# Binding an acidic surface on a probable glycine cleavage system H protein

This site on the probable glycine cleavage system H protein mixes exposed valines and a phenylalanine with many acidic side chains. The chemical problem is how to cover the greasy groups when their charged neighbors are costly to pull out of water.

Target sequence: MSEIPENLSYTEDHEWVGPNEGDGVKVGITDYAQDALSDVVFVELPNVGDTYQRGEVMAVAESVKAASDIYAPIAGKIIAVNDKLEESPELVNESPYGSGWMVVIDPSEDMSALIDAESYKNSLD

Starting binder: SRLAREKEALRTYILFIMLFMKKQIKEYPDPELQYRYNKQSNLFRTWRDAETLTLGDLAAMRREAAAIHAGFVGALARVRGR

A model of the two together, with the target as the first chain:
Amino acid sequence: MSEIPENLSYTEDHEWVGPNEGDGVKVGITDYAQDALSDVVFVELPNVGDTYQRGEVMAVAESVKAASDIYAPIAGKIIAVNDKLEESPELVNESPYGSGWMVVIDPSEDMSALIDAESYKNSLD
Amino acid sequence: SRLAREKEALRTYILFIMLFMKKQIKEYPDPELQYRYNKQSNLFRTWRDAETLTLGDLAAMRREAAAIHAGFVGALARVRGR
Repeated sequence: MSEIPENLSYTEDHEWVGPNEGDGVKVGITDYAQDALSDVVFVELPNVGDTYQRGEVMAVAESVKAASDIYAPIAGKIIAVNDKLEESPELVNESPYGSGWMVVIDPSEDMSALIDAESYKNSLD
Repeated sequence: SRLAREKEALRTYILFIMLFMKKQIKEYPDPELQYRYNKQSNLFRTWRDAETLTLGDLAAMRREAAAIHAGFVGALARVRGR
């Protein structure tokens, strides 16, 4: 069914957290979430410098089918956003773990609230 | 309420137009088409971010969405005719 890379961490709300080349961690939505949402035509991203607690809404993806709130998977500060999603929101569908990334967070807490790929896969059953 | 129903109907209308636009841009990439998609996307942001909208506001936004769409269709015809 859906792709679940082994090298990422996850939330039960279908966000993934992965390594970033520089500071912070990359965040996006899973292959499961993009498939359930269908064609994404609009993404609202936070501003660089914004801070969030874990579980706060930080972004929104809109399809004709549904709107999906995207929750901060880890508390921290937004240090980058994927500006390409303004003109190319379909990257969320086409490459959810690659060019469809959404934000980079500089964490203010450890990653203990996140789950691994196996646990995430089991949550979908 | 009528206001809630009209607001939701406008959401669907704008997003459906945007989906159509993205599909055409994938087939016929062109800066003019992208510009008009961006105008529609900005209108959707206005709809989404507004704290209060009247029925008059929604009617005005629907007219604007339709005008942007008409311009896109015209530009698309020119791009396809090349």

All structures and binding outcomes here are predictions, with no experimental measurements behind them. The binder meets the target through helices 1 and 2. Each design is built on and compared with the current lead, initially the starting binder.

## R48→W

Binder R48, on helix 2, lies against target E44 and V60 and forms a salt bridge with E44. If I had to sum up the prediction for R48→W, it'd be "far worse". The variant has no reliable bound arrangement to inspect, but tryptophan cannot supply the charge, and its rigid ring may fit poorly.

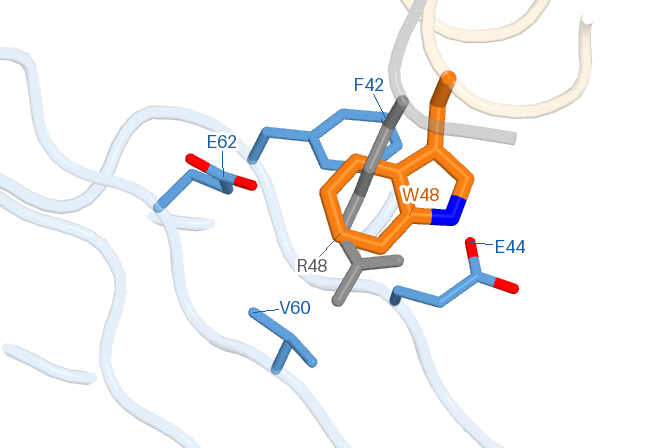
R48→W, with the old side chain in gray, the new one in orange, and target F42, E44, V60 and E62 in blue. In every panel, a dashed line is a polar contact in that particular model; only those that persist from model to model count as bonds in the text.

## R11→K

On helix 1, binder R11 pairs with target E62 and hydrogen-bonds to the backbone of S63 and A66. Predicted binding under R11→K is impaired.

Lysine keeps the salt bridge but not the backbone bonds, which probably need arginine's broad guanidinium group. Binder F16 gains contact with target V64, while binder L15 loses its packing and binder K26 its salt bridge.

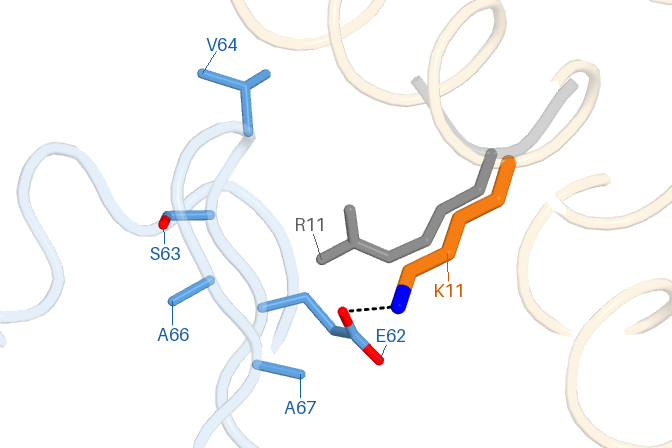
R11→K beside target E62, S63, V64, A66 and A67.

## R45→M

Binder R45, on helix 2, rests against target F42. With R45→M in place, the modeled binder appears to underperform the current lead by a wide margin. No dependable complex emerges. Methionine can generally pack against a ring, so I suspect the missing positive charge matters on this acidic surface.

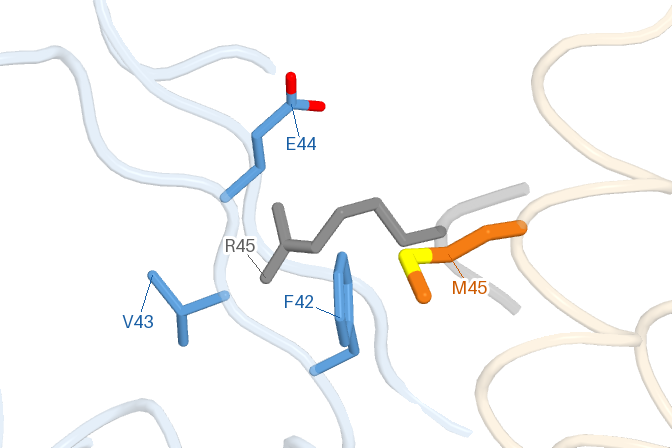
R45→M near target F42, V43 and E44.

## R45→M + R48→L

These substitutions replace the binder arginines that touch target F42, E44 and V60. Introduce both and what you get is a steep decline in predicted binding. The binder's placement becomes uncertain. Since R45→M does badly alone, the pair says little about leucine at position 48.

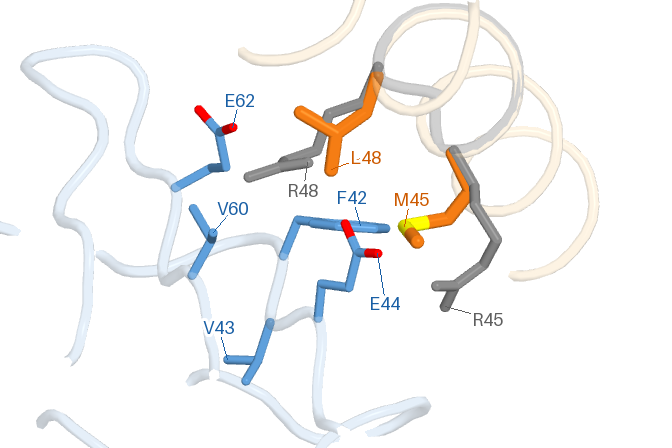
R45→M + R48→L laid onto the current lead's pose, with target F42, E44, V60 and E62.

## M18→H + K22→L

On helix 1, binder M18 covers target V41 and F42, while binder K22 bonds to the target's E87 backbone and pairs with E90. When M18→H + K22→L is modeled, the complex is destabilized. No clear binding mode remains. A polar histidine may suit the greasy patch poorly, but this design cannot separate that from the loss of lysine.

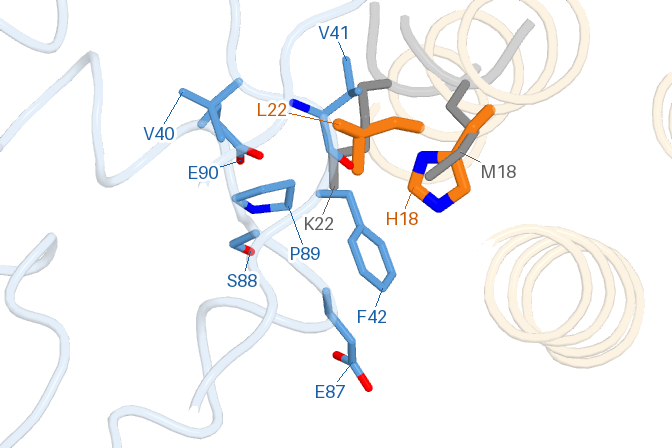
M18→H + K22→L with target V41, F42, E87, P89 and E90.

## L15→M + S41→L

Binder L15, on helix 1, sits against target V41 and V64, and binder S41, on helix 2, only grazes target F42. My short verdict on this pair's predicted binding is "much worse". The geometry is too uncertain to show why. Methionine may fit the valines less well, the new leucine may crowd the interface, or both.

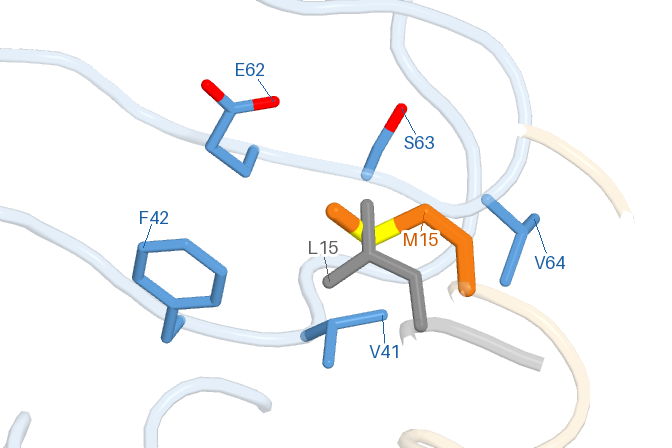
L15→M among target V41, F42, E62, S63 and V64.

## F16→E

Binder F16, on helix 1, makes only glancing contact with target V64. Computed binding under F16→E is improved, and this design becomes the current lead.

E16 packs against target V64, although binder R48 loses its salt bridge to target E44. These contacts don't readily explain why adding an acid helps against an acidic target.

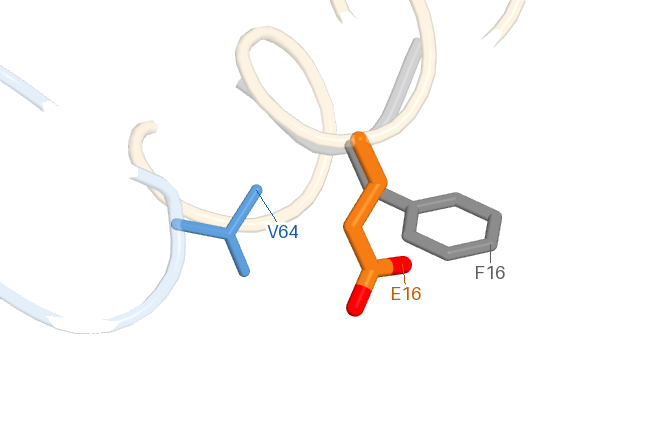
F16→E next to target V64.

## L15→R

Here the substitution falls on binder L15 alone, the leucine against target V41 and V64. With L15→R in place, the binder is predicted to fall far short of the current lead. It finds no convincing placement. The likely cost is burying a charge against valines, which cannot compensate for the water it loses.

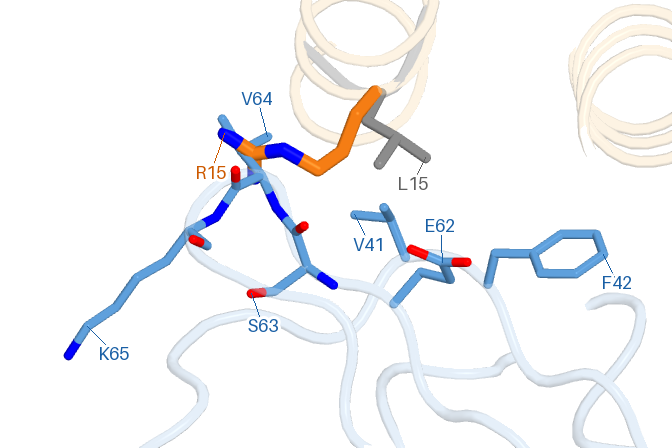
L15→R overlaid on the current lead's pose, with target V41, F42, E62 and V64.

## F44→W + R45→H

On helix 2, binder F44 contacts target F42 and E62. In the current lead, binder R45 touches target F42 and also pairs with E44. Introduce F44→W + R45→H and you get a large drop in expected binding. No trustworthy structure results. Tryptophan may be too bulky, and histidine is mostly uncharged, but this design isolates neither effect.

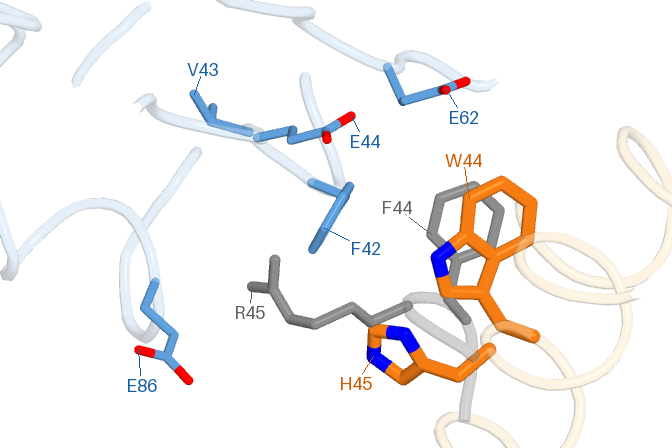
F44→W + R45→H with target F42, E44, E62 and E86.

## R45→W

This puts a large aromatic where binder R45 meets target F42 and E44. When R45→W is modeled, the complex is strongly destabilized. The binder has no well-defined position, which suggests that any ring stacking on offer cannot replace a flexible, positive side chain.

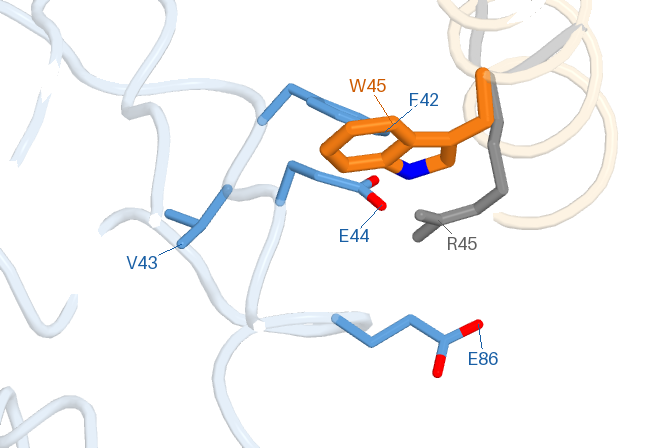
R45→W superimposed on the current lead's pose, with target F42, V43, E44 and E86.

## T12→Q + N42→D

Binder T12 (helix 1) and N42 (helix 2) just brush target V64 and E86, respectively. In a word, the prediction for T12→Q + N42→D is "worse".

Q12 still hardly reaches V64, and D42 has no lasting partner. Binder R48 regains its bridge to target E44, but binder N38 loses its packing against target E87. Repulsion between D42 and target E86 is plausible, though neither substitution is tested alone.

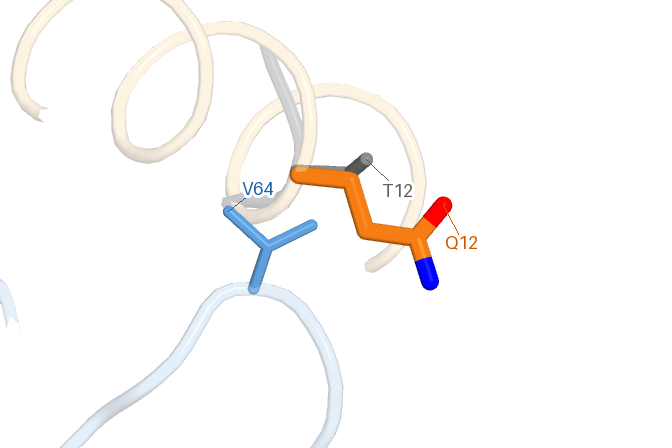
T12→Q beside target V64.

## K26→G

Binder K26, on helix 1, forms a salt bridge with target E94. Predicted binding under K26→G is roughly preserved, and the current lead keeps its lysine. Glycine makes no persistent contact, so that bridge probably contributes little, as is common for ion pairs exposed to water.

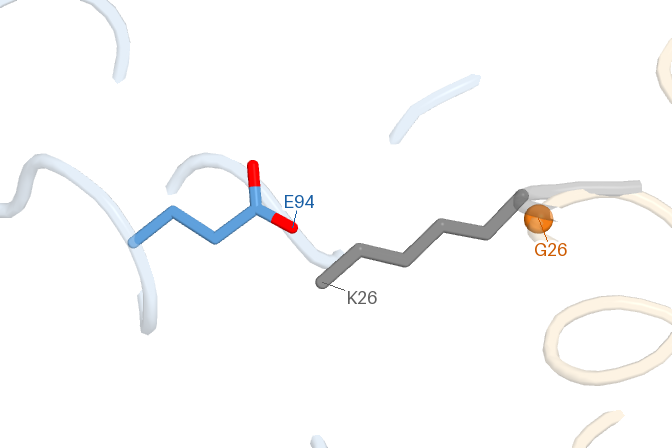
K26→G with target E94.

## R45→H

Histidine now replaces binder R45, the partner of target F42 and E44, with binder F44 left intact. With R45→H in place, the modeled binder appears to trail the current lead badly.

Its placement is again unresolved. Methionine, tryptophan and histidine all give up arginine's reach and dependable charge, which is the simplest explanation for their shared result.

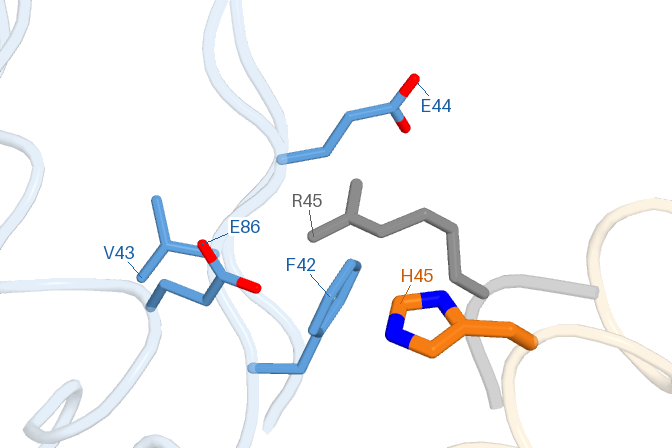
R45→H near target F42, V43, E44 and E86.

## D49→R

Binder D49, on helix 2, sits close to target E44. Introduce D49→R and what you get is an improvement in predicted binding, so R49 joins E16 in the current lead.

R49 forms a salt bridge with target E44, and binder R48 gains packing against target F42. The benefit likely comes from turning a repulsion between acids into an attraction.

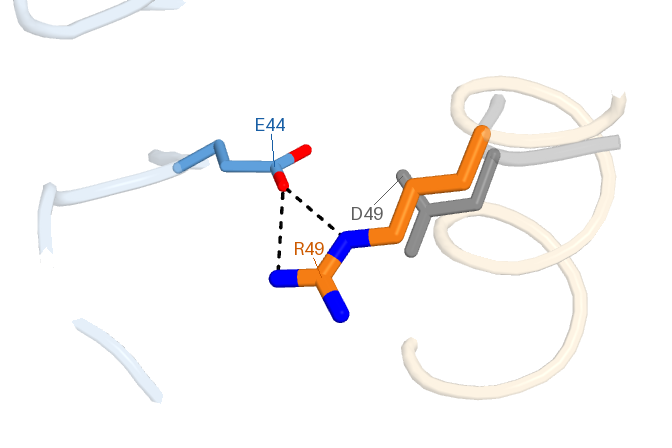
D49→R beside target E44.

## K22→L

Binder K22, which engages the target's E87 backbone and E90 side chain, now changes with binder M18 retained. When K22→L is modeled, the complex is stabilized, and L22 is carried forward.

Leucine nestles against target V41 and P89, apparently extending the hydrophobic contact enough to outweigh the lost polar bonds. Binder R11 also gains a hydrogen bond to the target's V64 backbone, and binder Y37 gains packing against target E87. This points to M18→H as the trouble in the earlier pair, although the background has since changed.

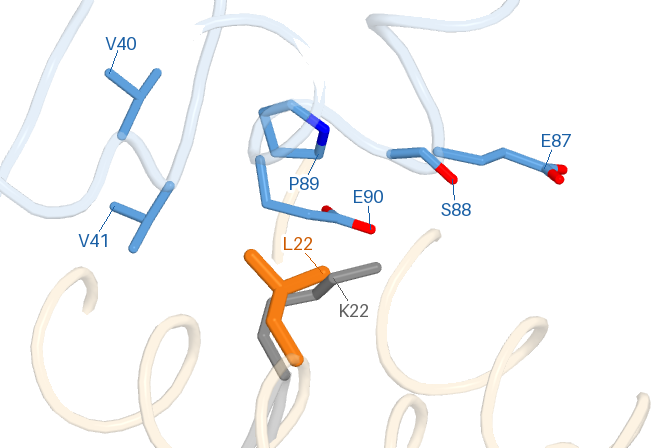
K22→L with target V41, E87, P89 and E90.

## Y37→F + S41→R

On helix 2, binder Y37 hydrogen-bonds to the backbone of target V41 and lies against E87 and P89. Binder S41 scarcely reaches target F42 and E86. If I had to sum up the computed effect of Y37→F + S41→R in a word, it'd be "better". Both substitutions are kept.

R41 packs against target F42 and E86, forming a salt bridge with E86 and a hydrogen bond to its backbone. F37 retains only the E87 contact, and binder Q34 loses a hydrogen bond to the target's E87 backbone. The arginine's contacts offer a tempting explanation, but the credit belongs to the pair.

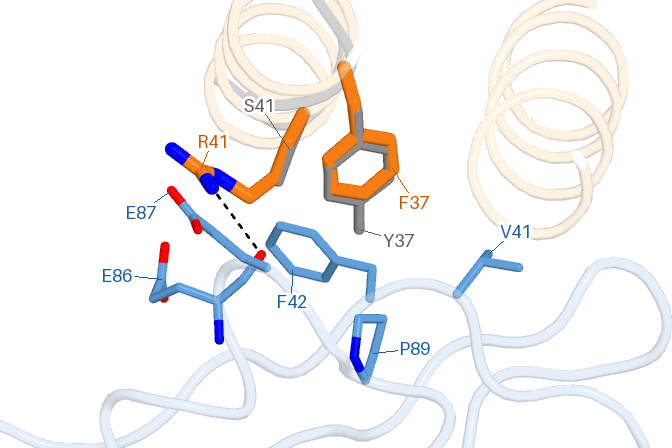
Y37→F + S41→R with target V41, F42, E86, E87 and P89.

## F16→E + K22→L + Y37→F + S41→R + D49→R

The best design overall carries these substitutions. It is predicted to bind far better than the starting binder, and its interface is modeled with confidence.

Final sequence: SRLAREKEALRTYILEIMLFMLKQIKEYPDPELQYRFNKQRNLFRTWRRAETLTLGDLAAMRREAAAIHAGFVGALARVRGR

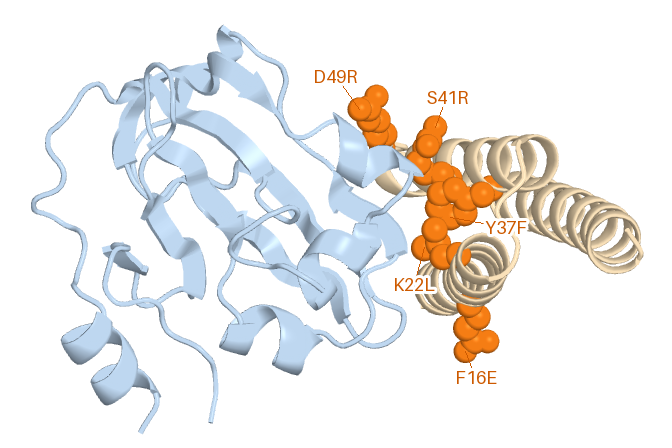
The whole final complex, with the target in pale blue, the binder in pale orange, and side chains that differ from the start as orange spheres.

## What this target wants

The predictions favor nonpolar side chains over the target's V41, F42, V64 and P89, supplied by binder L15, M18, L22 and F44. Around that patch they favor arginine: binder R11 for target E62 and the nearby backbone, and binder R41, R45, R48 and R49 for target E44 and E86. Arginine probably suits the site because it can pack, pair with acids and donate hydrogen bonds. Glutamate is preferred to phenylalanine at binder position 16 for unclear reasons, F37 is supported only alongside R41, and K26 looks dispensable.

On the binder, the predictions argue against a charge at position 15, an acid at 49, lysine at 11, and neutral replacements for R45 or, on thinner evidence, R48. Despite the target's acidity, they favor matching each side chain to its immediate neighbors, with positive charge facing E44, E62 and E86 and hydrocarbon covering V41.